# Designing a nanobody against a zinc ribbon domain-containing protein

The target is a zinc ribbon domain-containing protein from Alphaproteobacteria.

Target sequence: MSLLCQSCGMPFSRSGLAHGHESDGSPSADYCALCYDGGVFLQPAMKRTSMQHLVMHSFEREGWPNAAAWAATRHIAFLKRWRGTKTPQT

Starting nanobody, numbered sequentially along the chain: QVQLQESGGGLVQAGGSLRLSCAKSGRIFLVKAMGWFRQAPGKEREFVAAIELKSGITNYADSVKGRFTILRDKGMNTAYLQMNSLEPEDTAVYYCAASGRLTEDEERYAFWGQGTQVTVSS

Structure prediction before any mutation:
């Protein structure tokens, strides 16, 4: 089981974030229930930069300065969904 | 990171009304739907109502149709459950939950509140 959702970067522990599910109903090791269900991503056309902007905007709404929010989202490029590894399709 | 806080539970007479609130906070960027579930003592948790936050599309369990209404705030940070014509069978702990899509399936809900007690006396 990954420590972070490999799509959005949100941690599974400490937040109570549920894992998504594969098409056979088993829990995903890598992806959370906000991003992934039934073996597919819930926003399949989303681009890496769009995910980075969404997460950055969320940090800013929590009161983070723009530069800190930007820095906190650079790691998204290294998550499994965005590294060019196999990505399930809808 | 997403935090859900229920409020508005309590004791009410049969035939009465009660409004539950659920506020979400934290990193809410992928939450697309909010739902209410309930669990009576000795029973499995069951679906009550859900709303897709952007569109306002709603689903209700058959047992509550016509009596309960799910609503959302304009800011889409708060969901409400208006419960009218309450019966003793509605007595339960009510849970708010957040999801990436509109669904009745509790396993598809990513975050859960701690619950608020609703008690309907006869």

All structures and outcomes here are computed, not measured, with each effect drawn from comparing predicted interfaces.

## Variant 1

Q: In the binder's CDR3, Ala110 rests on target Ala33 and Leu34 and shares a backbone hydrogen bond with target Ala18. What is the net effect of Ala110Pro on binding?

A: A predicted net loss, with no reliable placement on the target. Proline lacks an amide hydrogen and restricts the backbone, so it may disrupt that pairing.

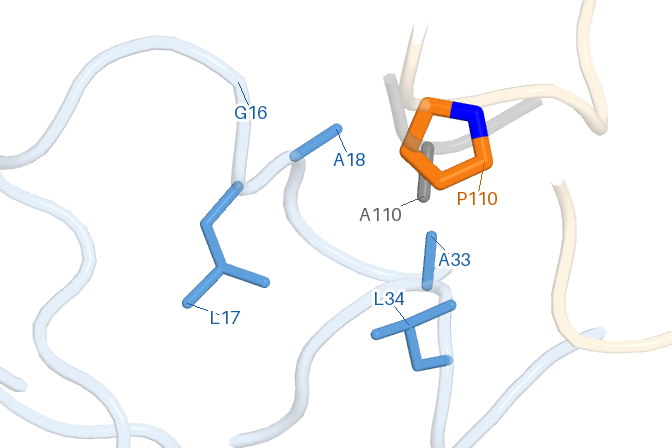
Ala110Pro, with the old side chain gray, the new one orange, and target residues including Ala18, Ala33 and Leu34 blue. Only one of the repeated predictions is pictured each time, with dashes for its possible hydrogen bonds; the description keeps to bonds found in a majority of the models.

## Variant 2

Q: Binder Gly26 grazes target Ser58 and Glu62, binder Ile28 grazes Ser58, and binder Gly100 skims target Ala33, Leu34 and Leu42. Could you tell me whether Gly26His/Ile28Phe/Gly100Asp improves affinity?

A: No, predicted affinity drops, and the binding geometry is uncertain. Added bulk or charge may fit poorly, but no single mutation can be blamed.

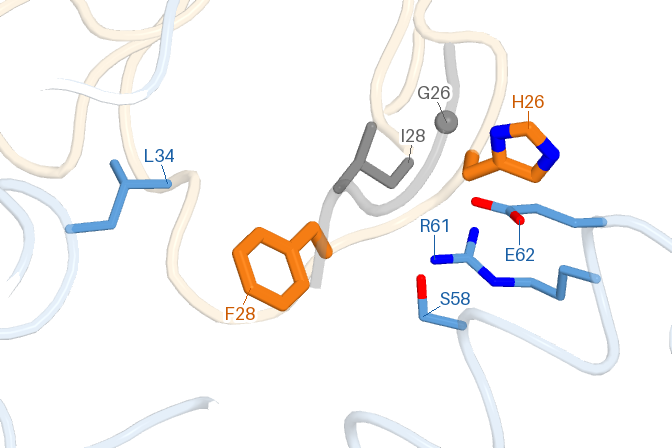
Ile28Phe and Gly26His with target Leu34, Ser58, Arg61 and Glu62.

## Variant 3

Q: Binder Phe111 covers target Met10, Ser15, Gly16, Leu17 and Leu34. Binder Gly100 skims the target around Leu34, and binder Glu107 brushes target His21. How would you describe the impact of Gly100Ile/Glu107Leu/Phe111Ile?

A: Negative, the prediction suggests. No dependable complex emerges, so crowding at position 100 and loss of the aromatic ring are only possible explanations.

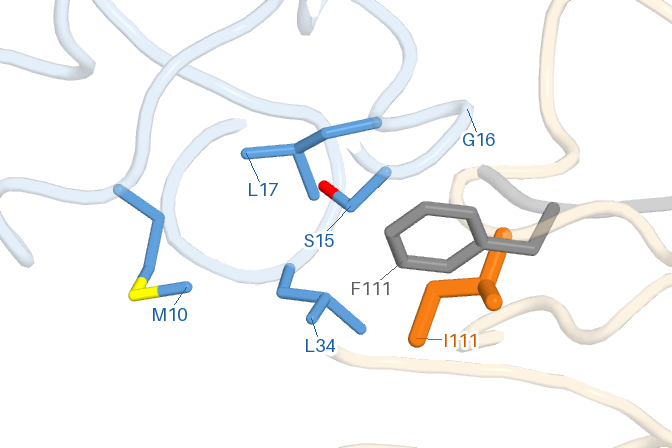
Phe111Ile with target Met10, Ser15, Leu17 and Leu34.

## Variant 4

Q: In CDR1, Phe29 contacts target Cys8, Met10, Leu54, Val55 and Ser58. Binder Leu30 contacts target Cys8 and Leu34, and binder Gly100 skims Leu34. Does Phe29Met/Leu30Thr/Gly100Trp gain or lose affinity?

A: It loses a great deal of predicted affinity and has no trustworthy pose. Tryptophan may be too large, though the three effects cannot be separated.

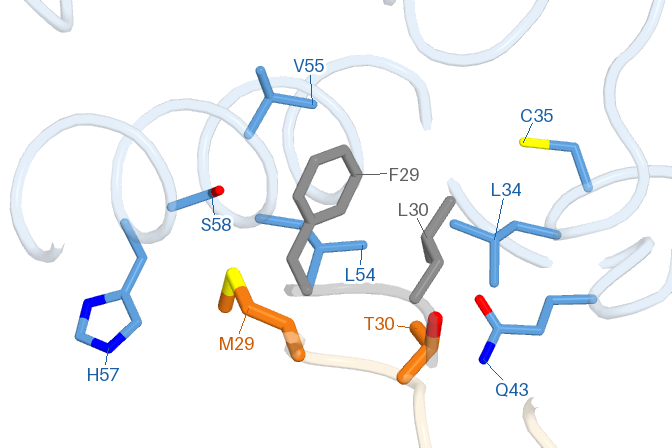
Phe29Met and Leu30Thr with target Leu34, Leu54, Val55 and Ser58.

## Variant 5

Q: Binder Ser99 only just reaches target Leu34. What is the net effect of Ser99Ile?

A: A net loss in predicted binding, so the starting design remains the running best. The new contacts are uncertain, but a bulky, branched side chain may disturb the base of CDR3.

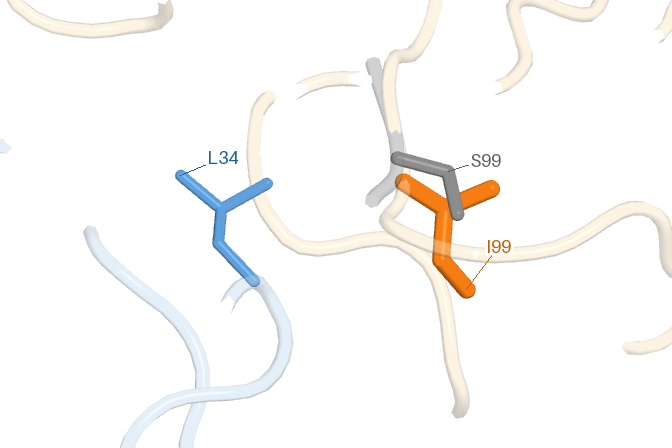
Ser99Ile with target Leu34.

## Variant 6

Q: Binder Phe29 spans target Cys8 and Met10 and the target helix bearing Leu54, Val55 and Ser58. Could you tell me whether Phe29Val improves affinity?

A: Yes, predicted affinity improves greatly, and this becomes the running best. Valine packs against just Leu54 and Val55, while binder Arg101 gains packing against target Asp37. A compact hydrophobic side chain probably lets CDR1 sit better against the helix.

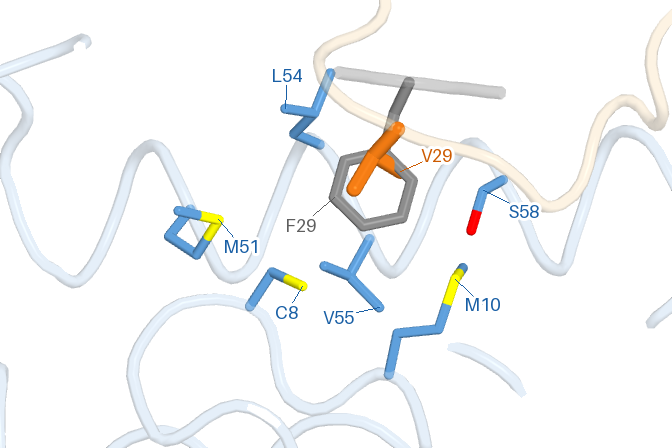
Phe29Val with target Cys8, Met10, Leu54, Val55 and Ser58.

## Variant 7

Q: The backbone of binder Gly26 now hydrogen-bonds to target Arg61 and Glu62. How would you describe the impact of Gly26Arg?

A: Positive, by prediction, and the mutation is carried forward. Arg26 keeps only the backbone bond to Arg61 and also lies against that residue. Packing by its long side chain may outweigh repulsion between the two nearby positive charges.

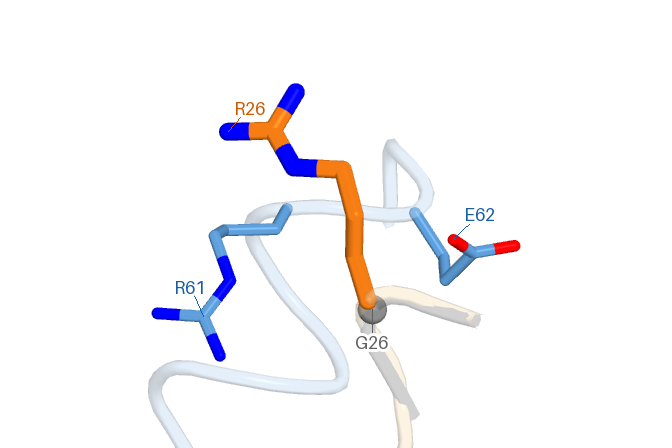
Gly26Arg with target Arg61 and Glu62.

## Variant 8

Q: Binder Glu107 brushes target His21. Explain whether Glu107Ser gains or loses affinity compared with the running best.

A: Neither; predicted affinity is conserved, and the mutation is not kept. Serine touches His21 just as lightly, suggesting that glutamate contributes little here.

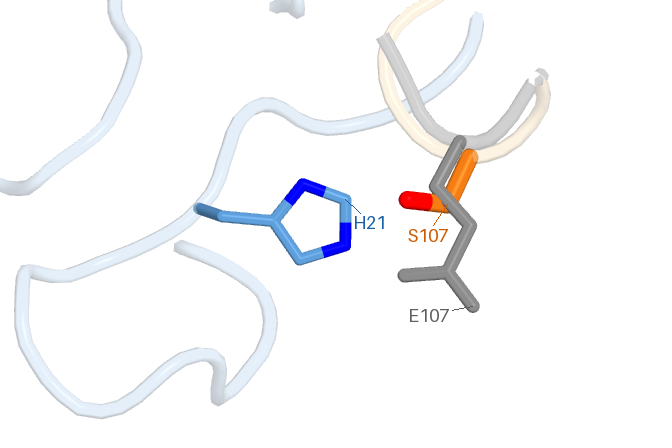
Glu107Ser with target His21.

## Variant 9

Q: Binder Phe111 lies across target Met10, Ser15, Gly16, Leu17 and Leu34. What is the net effect of Phe111Met?

A: Essentially none is predicted, and Phe111 stays. Methionine retains packing with Met10, Ser15 and Leu17, so a flexible hydrophobic chain can apparently replace the ring.

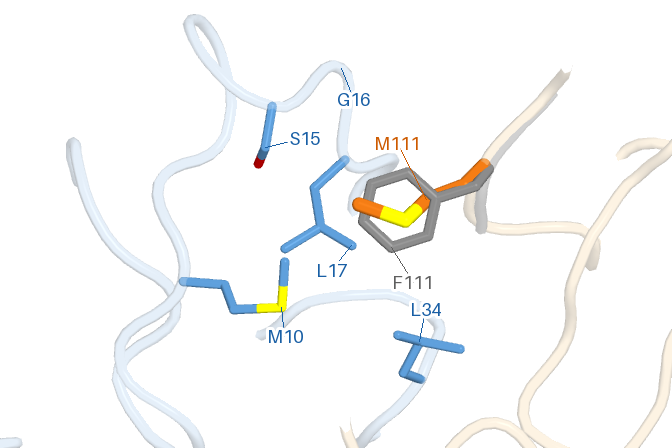
Phe111Met with target Met10, Ser15, Leu17 and Leu34.

## Variant 10

Q: Binder Ile28 now grazes target Met10 and Leu34, binder Val29 meets target Leu54 and Val55, and binder Phe111 covers the patch around target Leu17. Does Ile28Gly/Val29Glu/Phe111Tyr improve affinity?

A: No, predicted affinity drops sharply. Gly28 makes no lasting contact, Glu29 loses Val55, and Tyr111 loses target Ser15, although binder Leu30 gains target Cys8 and Leu34. Placing a charge against hydrophobic Leu54 is a plausible cost, but it is not tested alone.

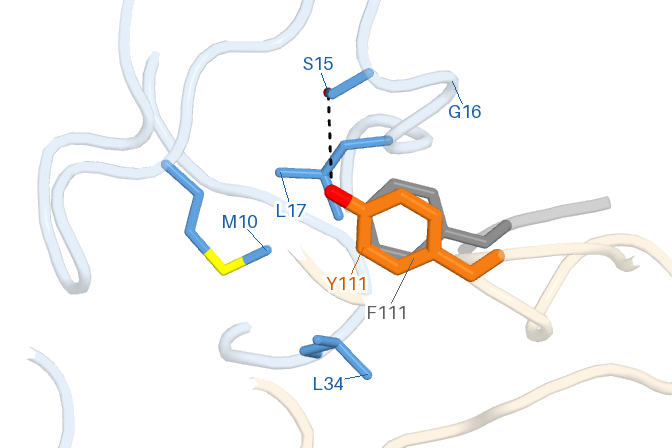
Phe111Tyr with target Met10, Ser15, Leu17 and Leu34.

## Variant 11

Q: Binder Val29 sits on target Leu54 and Val55. How would you describe the impact of Val29Leu?

A: Negative for predicted binding. Leucine keeps both contacts and adds target Ser58, but its extra length may push CDR1 into a less favorable position.

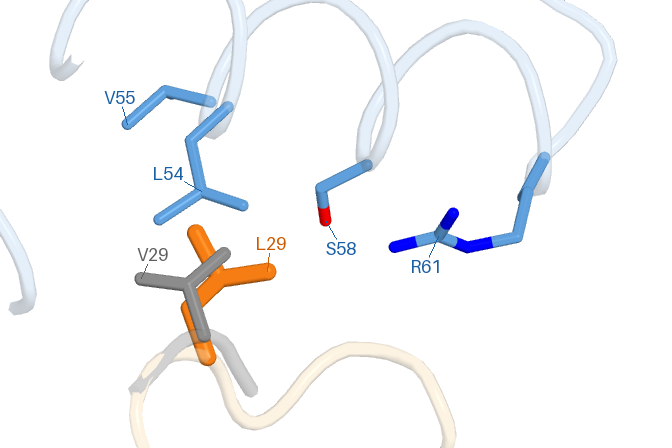
Val29Leu with target Leu54, Val55, Ser58 and Arg61.

## Variant 12

Q: Binder Val29 still rests on target Leu54 and Val55. Explain whether Val29Phe gains or loses affinity with binder Arg26 now present.

A: It loses predicted affinity. The ring reaches target Cys8, Met10, Val55 and Ser58 but gives up Leu54. As with leucine, a wider reach seems to matter less than a compact fit.

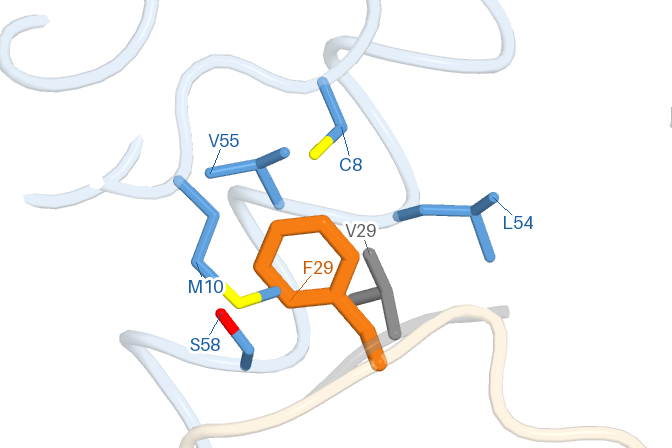
Val29Phe with target Cys8, Met10, Leu54, Val55 and Ser58.

## Variant 13

Q: Binder Arg27 lies against target Phe59 and Glu62, binder Val29 against target Leu54 and Val55, and binder Phe111 against the patch around target Leu17. What is the net effect of Arg27Pro/Val29Ile/Phe111Gln?

A: A large predicted loss. Pro27 shifts to target Arg61, and Ile29 keeps only Leu54. Gln111 hydrogen-bonds to the backbone of target Ser15 but packs against Leu17 alone. Elsewhere, binder Val2 meets target Met10, binder Arg26 forms a salt bridge with Glu62, and binder Arg108 loses its hydrogen bond to target His21. The new contacts apparently cannot offset the combined losses.

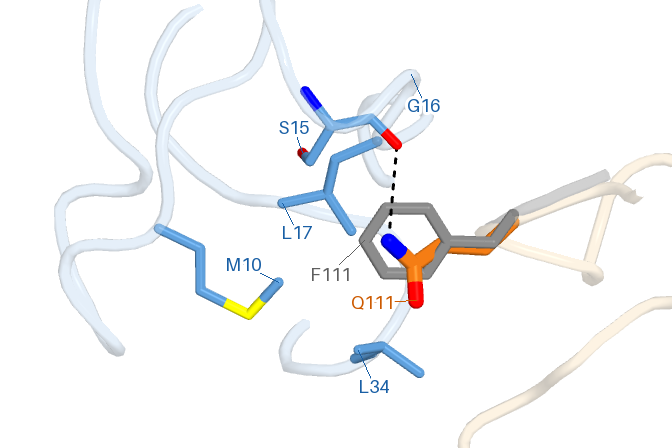
Phe111Gln with target Met10, Ser15, Leu17 and Leu34.

## Variant 14

Q: Binder Ser99 lightly touches target Leu34. Could you tell me whether Ser99Asn improves affinity?

A: No, predicted affinity is steady, and Ser99 stays. Asparagine merely skims target Ala33 and Leu34, while binder Arg108 loses packing against target Asp37. A modest polar side chain seems tolerated here.

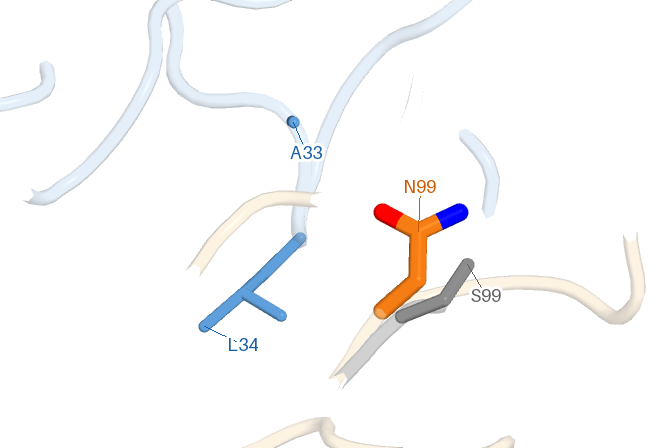
Ser99Asn with target Ala33 and Leu34.

## Variant 15

Q: Binder Ser99 and Gly100 make glancing contacts around target Leu34, as binder Glu107 does with target His21. How would you describe the impact of Ser99Ala/Gly100Ala/Glu107Lys?

A: Positive for predicted binding, and all three mutations join the running best. Ala99 still only grazes Leu34, but binder Ala100 and Leu30 now pack against it, and Lys107 rests on His21. Binder Arg101 loses packing with target Asp37, and binder Arg108 loses its hydrogen bond to His21. Closer enclosure of hydrophobic Leu34 may explain the gain, though no mutation can be credited alone.

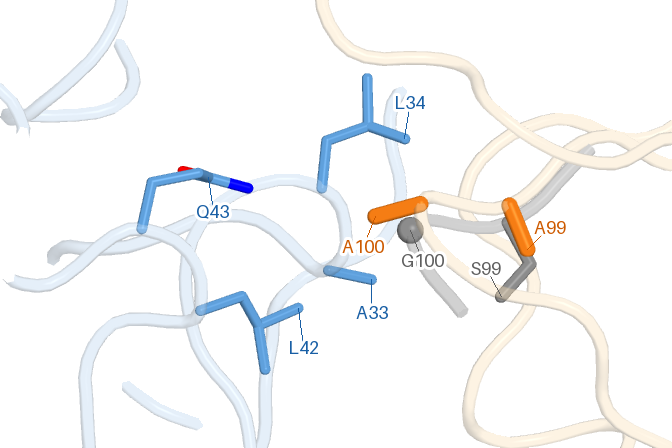
Gly100Ala and Ser99Ala with target Ala33, Leu34, Leu42 and Gln43.

## Variant 16

Q: Binder Leu30 now nestles among target Leu34, Met51 and Leu54. Explain whether Leu30Ile gains or loses affinity.

A: It loses predicted affinity heavily. Isoleucine keeps Leu34 and Leu54 but misses Met51. Binder Arg26 trades its backbone bond to target Arg61 for packing against target Glu62. Binder Arg27 loses its Glu62 packing and its backbone bond to target Ser58, ending up against like-charged Arg61. Branching nearer the backbone probably displaces this stretch of CDR1.

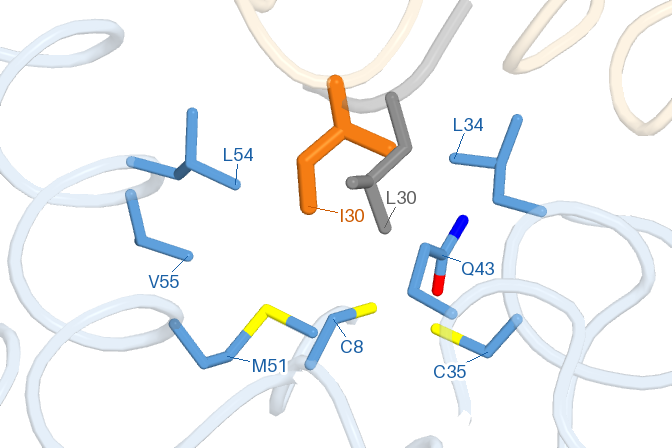
Leu30Ile with target Leu34, Met51, Leu54 and Val55.

## Variant 17

Q: Binder Arg27 hydrogen-bonds to target Ser58 through both backbone and side chain, and lies against target Phe59 and Glu62. What is the net effect of Arg27Gln?

A: A large net loss in predicted binding. Glutamine exchanges those contacts for packing against target Arg61. Binder Arg26 gains Glu62 but loses its backbone bond to Arg61, and binder Leu30 loses target Leu54. Arginine's reach and charge likely anchor the loop along the helix.

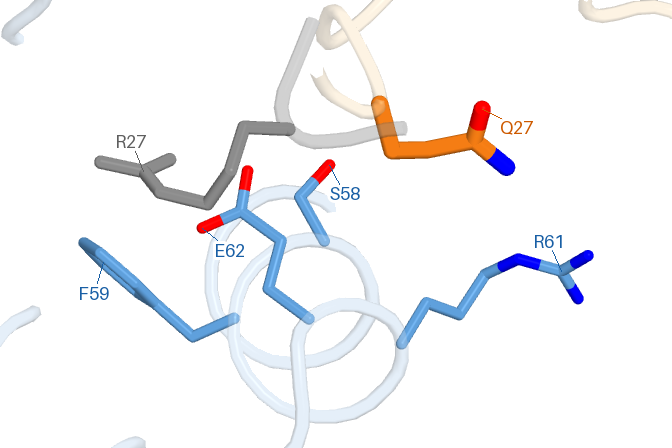
Arg27Gln with target Ser58, Phe59, Arg61 and Glu62.

## What this target wants from a binder

The best design is variant 15, which carries Gly26Arg/Phe29Val/Ser99Ala/Gly100Ala/Glu107Lys and is predicted to bind far better than the starting nanobody.

Final sequence: QVQLQESGGGLVQAGGSLRLSCAKSRRIVLVKAMGWFRQAPGKEREFVAAIELKSGITNYADSVKGRFTILRDKGMNTAYLQMNSLEPEDTAVYYCAAAARLTEDEKRYAFWGQGTQVTVSS

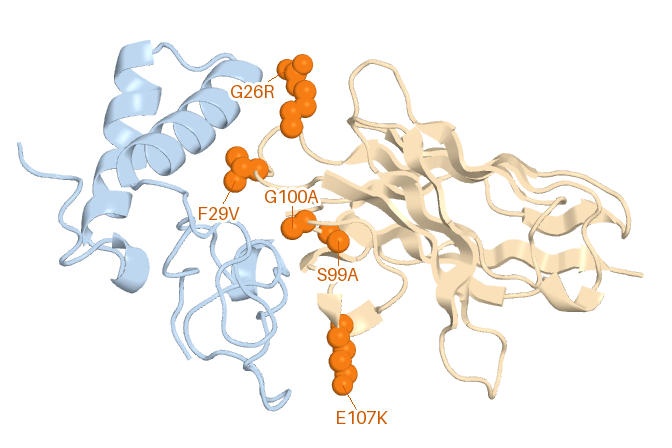
The final complex, with the target pale blue, the binder pale orange, and side chains that differ from the start as orange spheres.

In CDR1, the predictions favor a close fit to the target helix. That means arginines at 26 and 27 beside target Ser58 to Glu62, a compact valine at 29 on target Leu54 and Val55, and leucine at 30 reaching target Leu34, Met51 and Leu54.

In CDR3, they favor Ala110, whose backbone pairs with target Ala18, and hydrophobic phenylalanine or methionine at 111. Alanines at 99 and 100 and lysine at 107 are favored as a set. Binder Arg108 retains a salt bridge to target Asp37, though no variant tests its value.

The predictions disfavor glutamine at binder position 27, leucine or phenylalanine at 29, isoleucine at 30 or 99, and proline at 110. A charge at 29 and residues larger than alanine at 100 also look risky, on evidence from combined mutations only.